The target is tRNA-guanine(15) transglycosylase, with the sequence: MAKTSRADLRTTADYQFGRGAGDALFPAEAHLEIDYSTGGRPSQIHAPDGRLASMGTDGRFTLGFAGGRRLHDHLDAPAYRVYVGDESEPFVRDGENTFAKFVDDCGSEIRPGDEVLVVHEGGELLGVGRAELSATGMQDFQTGMAVMVREGVEEYVDAEA

The starting antibody Fv, numbered sequentially along each chain, is: VH: EVQLVQSGAEVKKPGESLKISCKGSGYTFTKRVIGWVRQMPGKGLEWMGMIAARDSSTYYSEKFKVQVTISADKSISTAYLQWSSLKASDTAMYYCARKLGGSLGAYGYWGQGTLVTVSS VL: DIVMTQTPLSLSVTPGQPASISCRSSQSLLFGGVSSYLHWYLQKPGQSPQLLIYEASIRLSGVPDRFSGSGSGTDFTLKISRVEAEDVGVYYCMQKLELPATFGQGTKVEIK

In silico complex, binder last:
């Protein structure tokens, strides 16, 4: 079985999230623990600080909270960010989905299916997940789901062994 | 040792008010969301809504949003389900529940239930 | 709202024999291609619901390995390889992909 190389992981992340994302997620010096599917696809990628990402069958990453935090630190605001206010914050922190009604602003290049960072109005990372609407849709729609949240910050910090 | 402990059974008449409680322990109450689930006699489970204990933000199922009020008192780690004017059709078992951390919405912790009987 | 449909609604099983319960959703419950927002509960007589299987196939710690869940998308199955007396009760599937969360009608499992 041919396994995806670290260089391939970084290249894929750059294509998905922009220049430098690969180095942010998968630094060359980092210790990574990678579980592989039978076809050699990295099904789970872990670092000491938690799950960074999984690669889907479409070749795109889905983020764990630890991976989202690394991208949050690297990507300039508002890239890949979905901003929510106080009404949504406590729900997103516990891993609940984000509805379009509660999106205050978002990165302009977000498309449906993109992995995104759900952040509080001051920029604090609350959760990671998948956009269900485009940036325009999130800002224009008053109903429907904007982000399917995969992991909230309270789940990440309380996921003690 | 996460526990959700609910208030005891209630027997009420139509038109009366009622507030039942769900006290959370064994975890940081203000970091979690509490859901409420109804089970009418002999029937299945129905999701009613949820409350974020952090700031008392609520989300209701459309079916229930004018029928009940969900609230919380974080100083005593307690969530509430409240009716201003009970109807006979409110007769049911009511459960509070909390998500299993890290799951995609699975209720891993349940209260013991509060039976509410409304009869004339 | 996502409609969850269970079949059968009632099941009488000889002790030691297998049981199978189907749950179908009105729309896909997949997330990220690998996980599902589908969970299974057992409500034993006179008790609160208890989580058995979450995300379609993950057994909660302490649940016997005779319980297994499978399926994805819209079609899910809970199997009990050898039914025991303690397995009696009503089994519910639930989705929490969208709000409101919704449950199947329940499947009552009895020993004959």
């Amino acid at each position: 079985m041919a396994k995806t190389s670290r260089a391939d992981l970084r290249t894929t992340a750059d294509y998905q999230f922009g220049r430098g994302a690969g180095d942010a997620l998968f630094p060359a010096e980092a210790h990574l623990e990678i579980d592989y599917s039978t076809g050699g696809r990295p099904s789970q990628i872990h670092a000491p600080d938690g799950r960074l990402a999984s690669m889907g069958t479409d070749g795109r990453f889905t983020l764990g909270f630890a991976g989202g935090r690394r991208l949050h630190d690297h990507l300039d605001a508002p890239a890949y960010r979905v901003y929510v206010g106080d009404e949504s914050e406590p729900f997103v922190r516990d891993g609940e989905n984000t509805f379009a009604k509660f999106v205050d602003d978002c990165g302009s290049e977000i498309r449906p299916g993109d992995e995104v960072l759900v952040v509080h109005e001051g920029g604090e990372l609350l959760g990671v997940g998948r956009a269900e609407l485009s940036a325009t849709g999130m800002q224009d729609f008053q109903t429907g789901m904007a982000v399917m949240v995969r992991e909230g910050v309270e789940e990440y910090v309380d996921a003690e062994a | 040792e996460v526990q959700l402990v609910q208030s005891g059974a209630e027997v009420k008449k139509p038109g009366e008010s009622l507030k039942i409680s769900c006290k959370g322990s064994g975890y940081t109450f203000t970091k979690r969301v509490i859901g409420w689930v109804r089970q009418m006699p002999g029937k299945g489970l129905e999701w009613m809504g949820m409350i974020a204990a952090r700031d008392s933000s609520t989300y209701y199922s459309e079916k229930f949003k004018v029928q009940v009020t969900i609230s919380a008192d974080k100083s005593i780690s307690t969530a509430y389900l409240q009716w201003s004017s009970l109807k006979a059709s409110d007769t049911a078992m009511y459960y509070c529940a909390r998500k299993l951390g890290g799951s995609l919405g699975a209720y891993g912790y349940w209260g013991q239930g509060t039976l509410v009987t409304v009869s004339s | 709202d996502i409609v969850m449909t269970q079949t059968p609604l009632s099941l009488s099983v000889t002790p030691g024999q297998p049981a199978s319960i189907s749950c179908r959703s009105s729309q896909s419950l997949l997330f990220g291609g690998v996980s599902s927002y589908l969970h299974w509960y057992l409500q034993k007589p006179g008790q609160s619901p208890q989580l058995l299987i979450y995300e379609a196939s993950i057994r909660l710690s302490g649940v016997p390995d005779r319980f297994s869940g499978s399926g994805s998308g819209t079609d899910f199955t809970l199997k009990i390889s050898r039914v025991e007396a303690e397995d009696v009760g009503v089994y519910y599937c639930m989705q929490k992909l969208e709000l409101p969360a919704t449950f199947g009608q329940g499947t009552k499992v009895e020993i004959k």

All structures and binding effects described here are predicted by computation, and none is measured.

The first mutant carries heavy K31R in CDR-H1, where the lysine lies against target Glu154 and forms a salt bridge with it. It ranks level with the starting design, which remains the incumbent. Arginine keeps both interactions, touches target Val157 and adds a salt bridge to target Asp158, so either positive side chain appears adequate for this acidic patch.

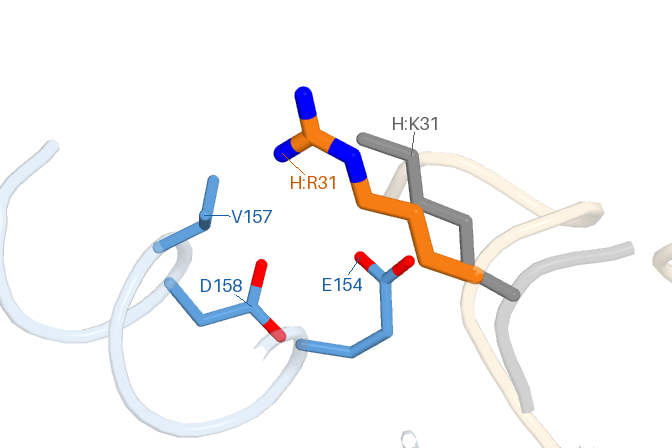
Heavy K31R is shown with the old side chain in gray, the new one in orange, and target Glu154, Val157 and Asp158 in blue. These views use one predicted model apiece and draw its polar contacts as dashes; only those that persist from model to model count as bonds in the text.

Light G32D replaces a CDR-L1 glycine that only grazes target Arg130. The mutant ranks better and becomes the incumbent. The aspartate forms a salt bridge with target Arg150, and the gain probably comes from placing a negative charge beside this basic part of the target.

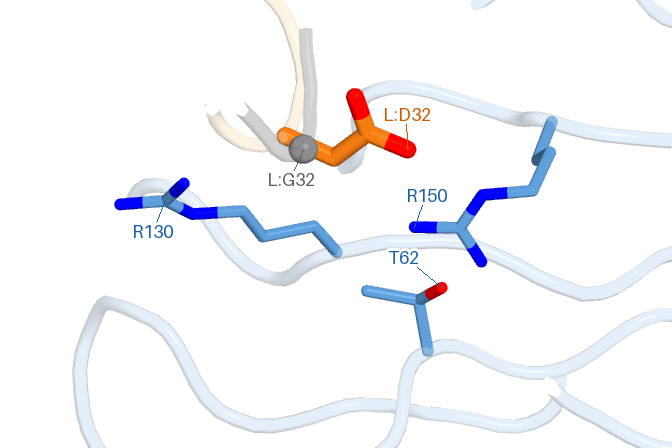
Light G32D is shown with target Thr62, Arg130 and Arg150.

In the same loop, light Y37V replaces a tyrosine that hydrogen bonds to target Asn97 and rests against Met148. This mutant ranks far worse than the incumbent. Valine makes no stable contact with the target, presumably because it is too short to span the gap and has no hydroxyl for the hydrogen bond.

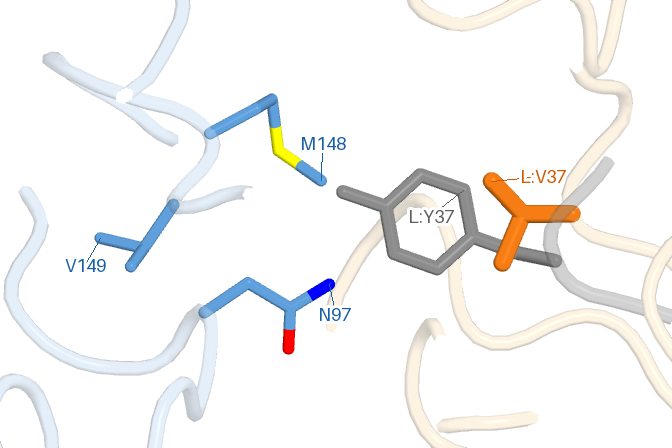
Light Y37V is shown with target Asn97, Met148 and Val149.

Heavy V33P alters a CDR-H1 valine that contacts target Phe91 and Asp94 and hydrogen bonds to the latter through its backbone. The result ranks far worse, and the antibody cannot be placed on the target with confidence. Proline lacks an amide hydrogen and restricts the backbone, so it may remove that bond or distort the loop.

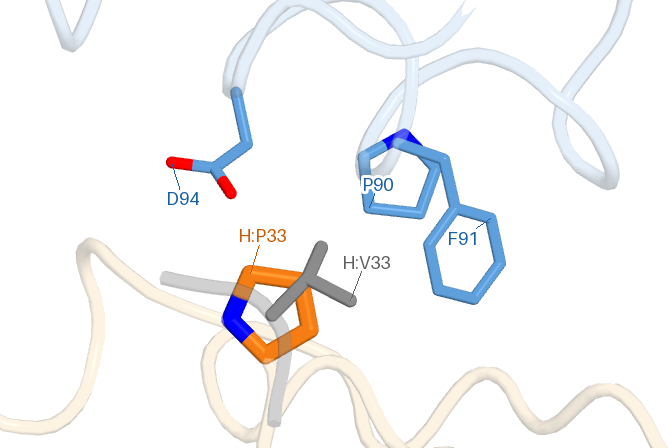
Heavy V33P is shown with target Pro90, Phe91 and Asp94.

Heavy R32N exchanges the neighboring arginine, which forms salt bridges with target Asp94 and Asp158. Against the incumbent it ranks far worse. No reliable bound arrangement emerges, but a short, neutral asparagine is unlikely to replace a long cation that links two carboxylates.

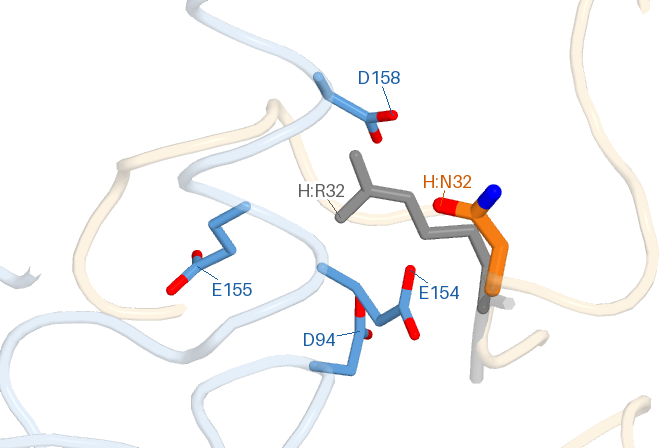
Heavy R32N is shown with target Asp94, Glu154, Glu155 and Asp158.

Heavy K31I puts a branched hydrophobic residue in place of the lysine paired with target Glu154. The mutant ranks far worse, and its position on the target is uncertain. Since arginine is tolerated here, the site seems to need a long, positively charged side chain.

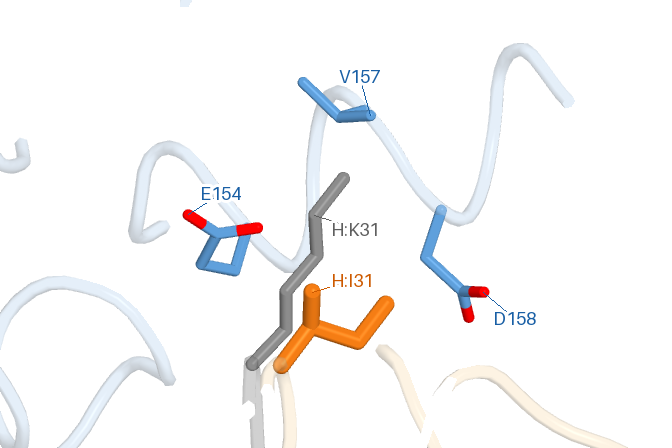
Heavy K31I is shown with target Glu154, Val157 and Asp158.

In CDR-H2, heavy M50H changes a methionine that sits against target Phe91 and Glu96. It ranks far worse than the incumbent and yields no dependable model of the complex. A rigid, polar ring may fit poorly in a space that the flexible methionine can fill.

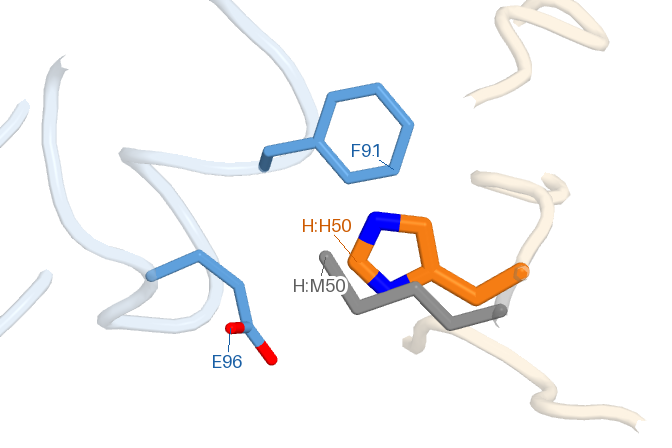
Heavy M50H is shown with target Phe91 and Glu96.

Light L99H substitutes the CDR-L3 leucine that leans on target Phe99. The mutant ranks worse, although histidine keeps that contact and adds a hydrogen bond to target Glu96. The new bond probably does not repay the loss of a nonpolar partner for the aromatic ring.

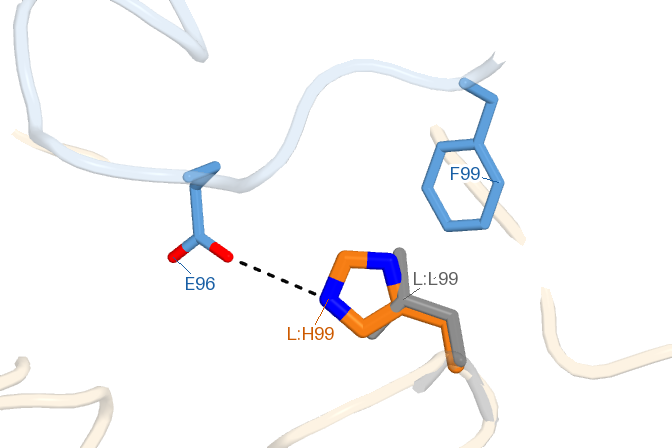
Light L99H is shown with target Glu96 and Phe99.

Heavy S103Y enlarges a CDR-H3 serine that makes only marginal contact with target Glu155. This design ranks worse. The tyrosine lies against target Glu151, and new salt bridges join heavy Arg98 to target Asp158 and heavy Lys99 to target Glu96. However, heavy Lys31 and Arg54 lose their salt bridges to target Glu154, and heavy Val33 loses its backbone bond to target Asp94. The bulky ring appears to shift the interface at the expense of more useful interactions.

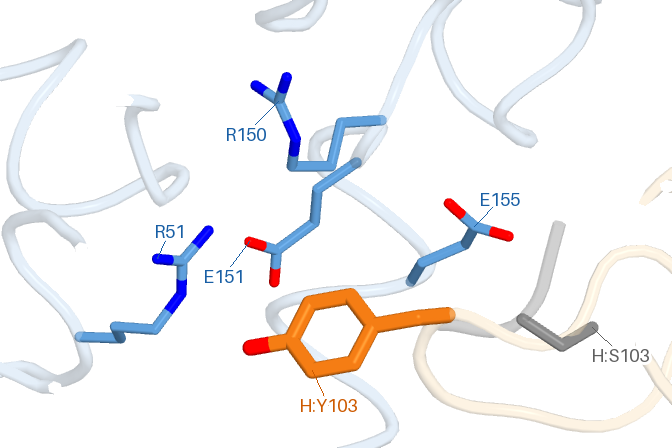
Heavy S103Y is shown with target Arg51, Arg150, Glu151 and Glu155.

At the adjacent position, heavy L104W replaces a leucine that brushes target Val149 and Arg150. Compared with the incumbent, it ranks worse. Tryptophan rests against target Arg150, and the contacts offer no clear reason for the decline.

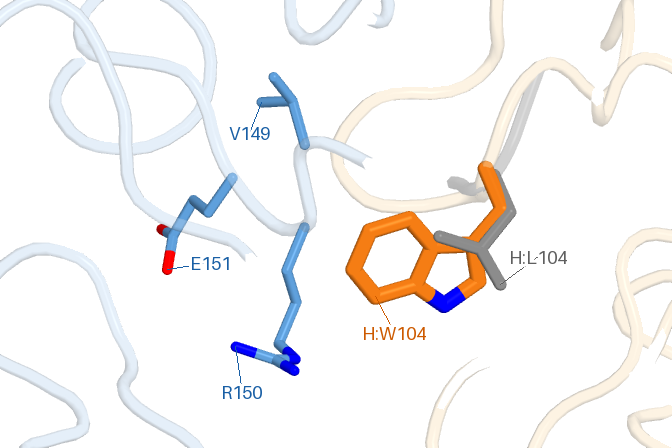
Heavy L104W is shown with target Val149, Arg150 and Glu151.

Heavy R32H returns to the arginine that bridges target Asp94 and Asp158. The mutant ranks far worse. Histidine hydrogen bonds to both aspartates and lies against Asp94, but it is mostly uncharged and forms neither salt bridge. Together with heavy R32N, this suggests that hydrogen bonding cannot substitute for the charge and reach of arginine.

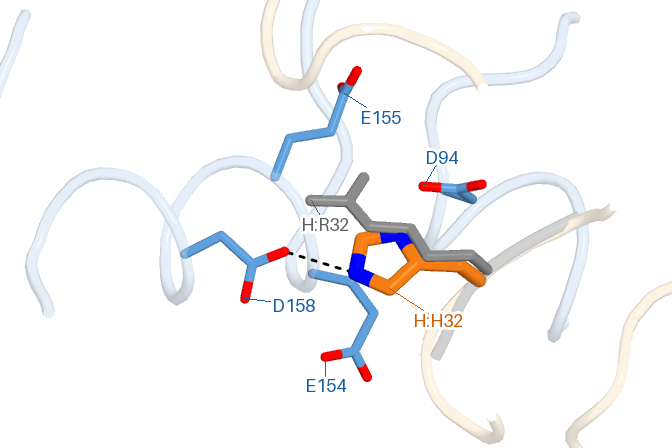
Heavy R32H is shown with target Asp94, Glu154, Glu155 and Asp158.

Heavy G101V adds a side chain to a CDR-H3 glycine that lightly touches target Glu155, Glu160 and Ala161. It ranks better and joins light G32D in the new incumbent. Valine settles against target Glu155, heavy Arg32 gains a hydrogen bond to the backbone of target Glu154, and heavy Lys99 now presses against target Asp94, while light Tyr37 loses contact with target Met148. A compact side chain plausibly fills spare room and steadies the heavy-chain loops on the acidic surface.

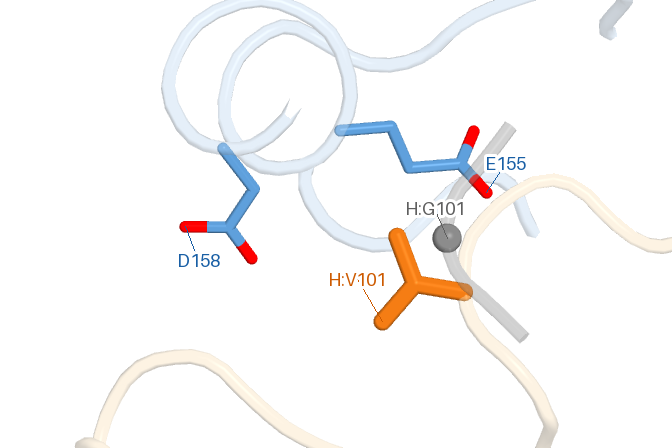
Heavy G101V is shown with target Glu155 and Asp158.

Heavy R54E reverses the charge of a CDR-H2 arginine that contacts target Pro90 and the like-charged Arg93 and, in the incumbent, forms a salt bridge with target Glu154. The reversal ranks worse. Glutamate loses these contacts and sits near the negative charge of target Glu89. Those costs seem to outweigh gains elsewhere: heavy Arg98 pairs with target Glu160, and heavy Val101 touches target Ala159 and makes a backbone hydrogen bond with Glu160.

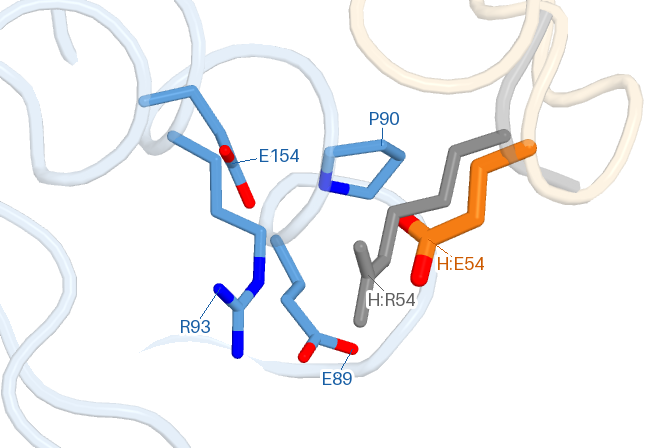
Heavy R54E is shown with target Glu89, Pro90, Arg93 and Glu154.

Heavy D55N neutralizes an aspartate that rests on target Pro90, close to the negatively charged Glu89. This mutant ranks better and takes over as the incumbent. Asparagine keeps the proline contact and hydrogen bonds to the backbone of target Asp86, while heavy Arg54 moves its salt bridge from target Glu154 to Glu89 and lies against that residue. The likely benefit is relief of charge repulsion, combined with a new hydrogen bond donor of nearly the same size.

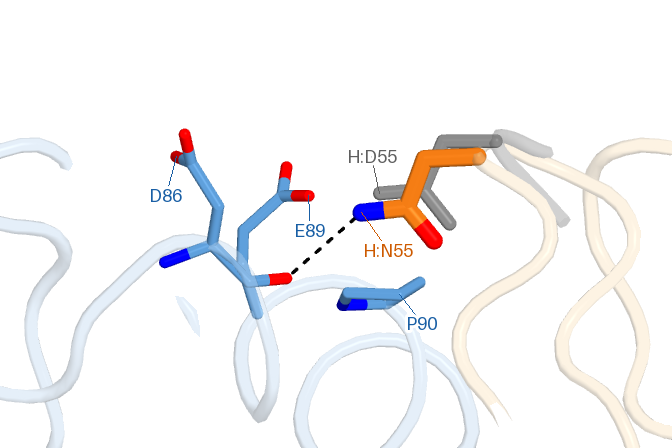
Heavy D55N is shown with target Asp86, Glu89 and Pro90.

Light L97W enlarges a CDR-L3 leucine that contacts target Met145 and Met148 and bonds through its backbone to target Asn97. The ranking is essentially unchanged, so the incumbent stays. Tryptophan preserves these interactions, while light Phe31 gains contact with target Arg130 and light Tyr37 regains target Met148. The methionine surface apparently accepts either hydrophobic residue without rewarding the extra bulk.

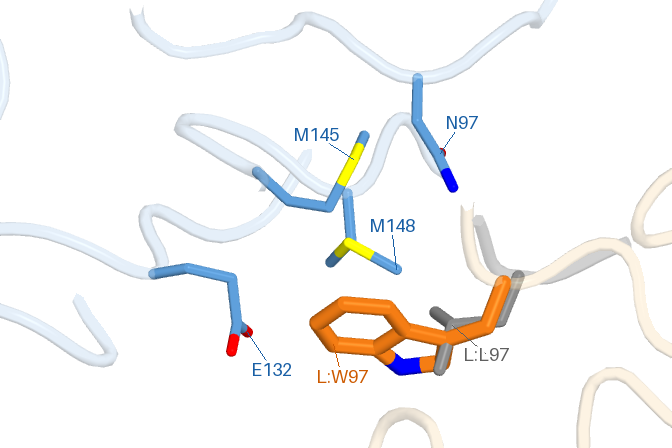
Light L97W is shown with target Asn97, Glu132, Met145 and Met148.

The best design overall carries light G32D, heavy G101V and heavy D55N. It ranks far better than the starting design, and its interface is predicted with confidence.

Its sequence is: VH: EVQLVQSGAEVKKPGESLKISCKGSGYTFTKRVIGWVRQMPGKGLEWMGMIAARNSSTYYSEKFKVQVTISADKSISTAYLQWSSLKASDTAMYYCARKLVGSLGAYGYWGQGTLVTVSS VL: DIVMTQTPLSLSVTPGQPASISCRSSQSLLFDGVSSYLHWYLQKPGQSPQLLIYEASIRLSGVPDRFSGSGSGTDFTLKISRVEAEDVGVYYCMQKLELPATFGQGTKVEIK

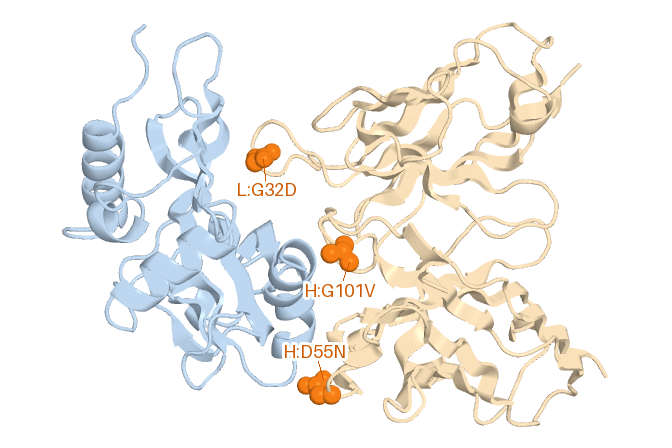
The final complex is shown with the target in pale blue, the antibody in pale orange, and side chains that differ from the start as orange spheres.

The predictions favor a binder that meets the target's acidic residues with long, positive side chains. Heavy Arg32 spans target Asp94 and Asp158, lysine or arginine at heavy position 31 pairs with target Glu154, and heavy Arg54 reaches target Glu89. Heavy Lys99 and light Lys96, neither of them varied, pair with target Glu155 and Glu96, respectively. Near target Glu89, a neutral amide at heavy position 55 is preferred to an acid. Aspartate is favored at light position 32, near target Arg150, although its salt bridge is not among the contacts of the final model.

Predicted binding also draws on well-fitted nonpolar side chains: heavy Val33 and Met50 against target Phe91, light Leu99 against target Phe99, and leucine or tryptophan at light position 97 over target Met145 and Met148. Light Tyr37 supplies reach and a hydrogen bond to target Asn97, and a compact valine suits heavy position 101. The changes to avoid are loss of positive charge at heavy positions 31 and 32, acids at heavy 54 and 55, proline at heavy 33, histidine at heavy 50 or light 99, a short side chain at light 37, and large aromatic rings at heavy 103 and 104, even where they add contacts.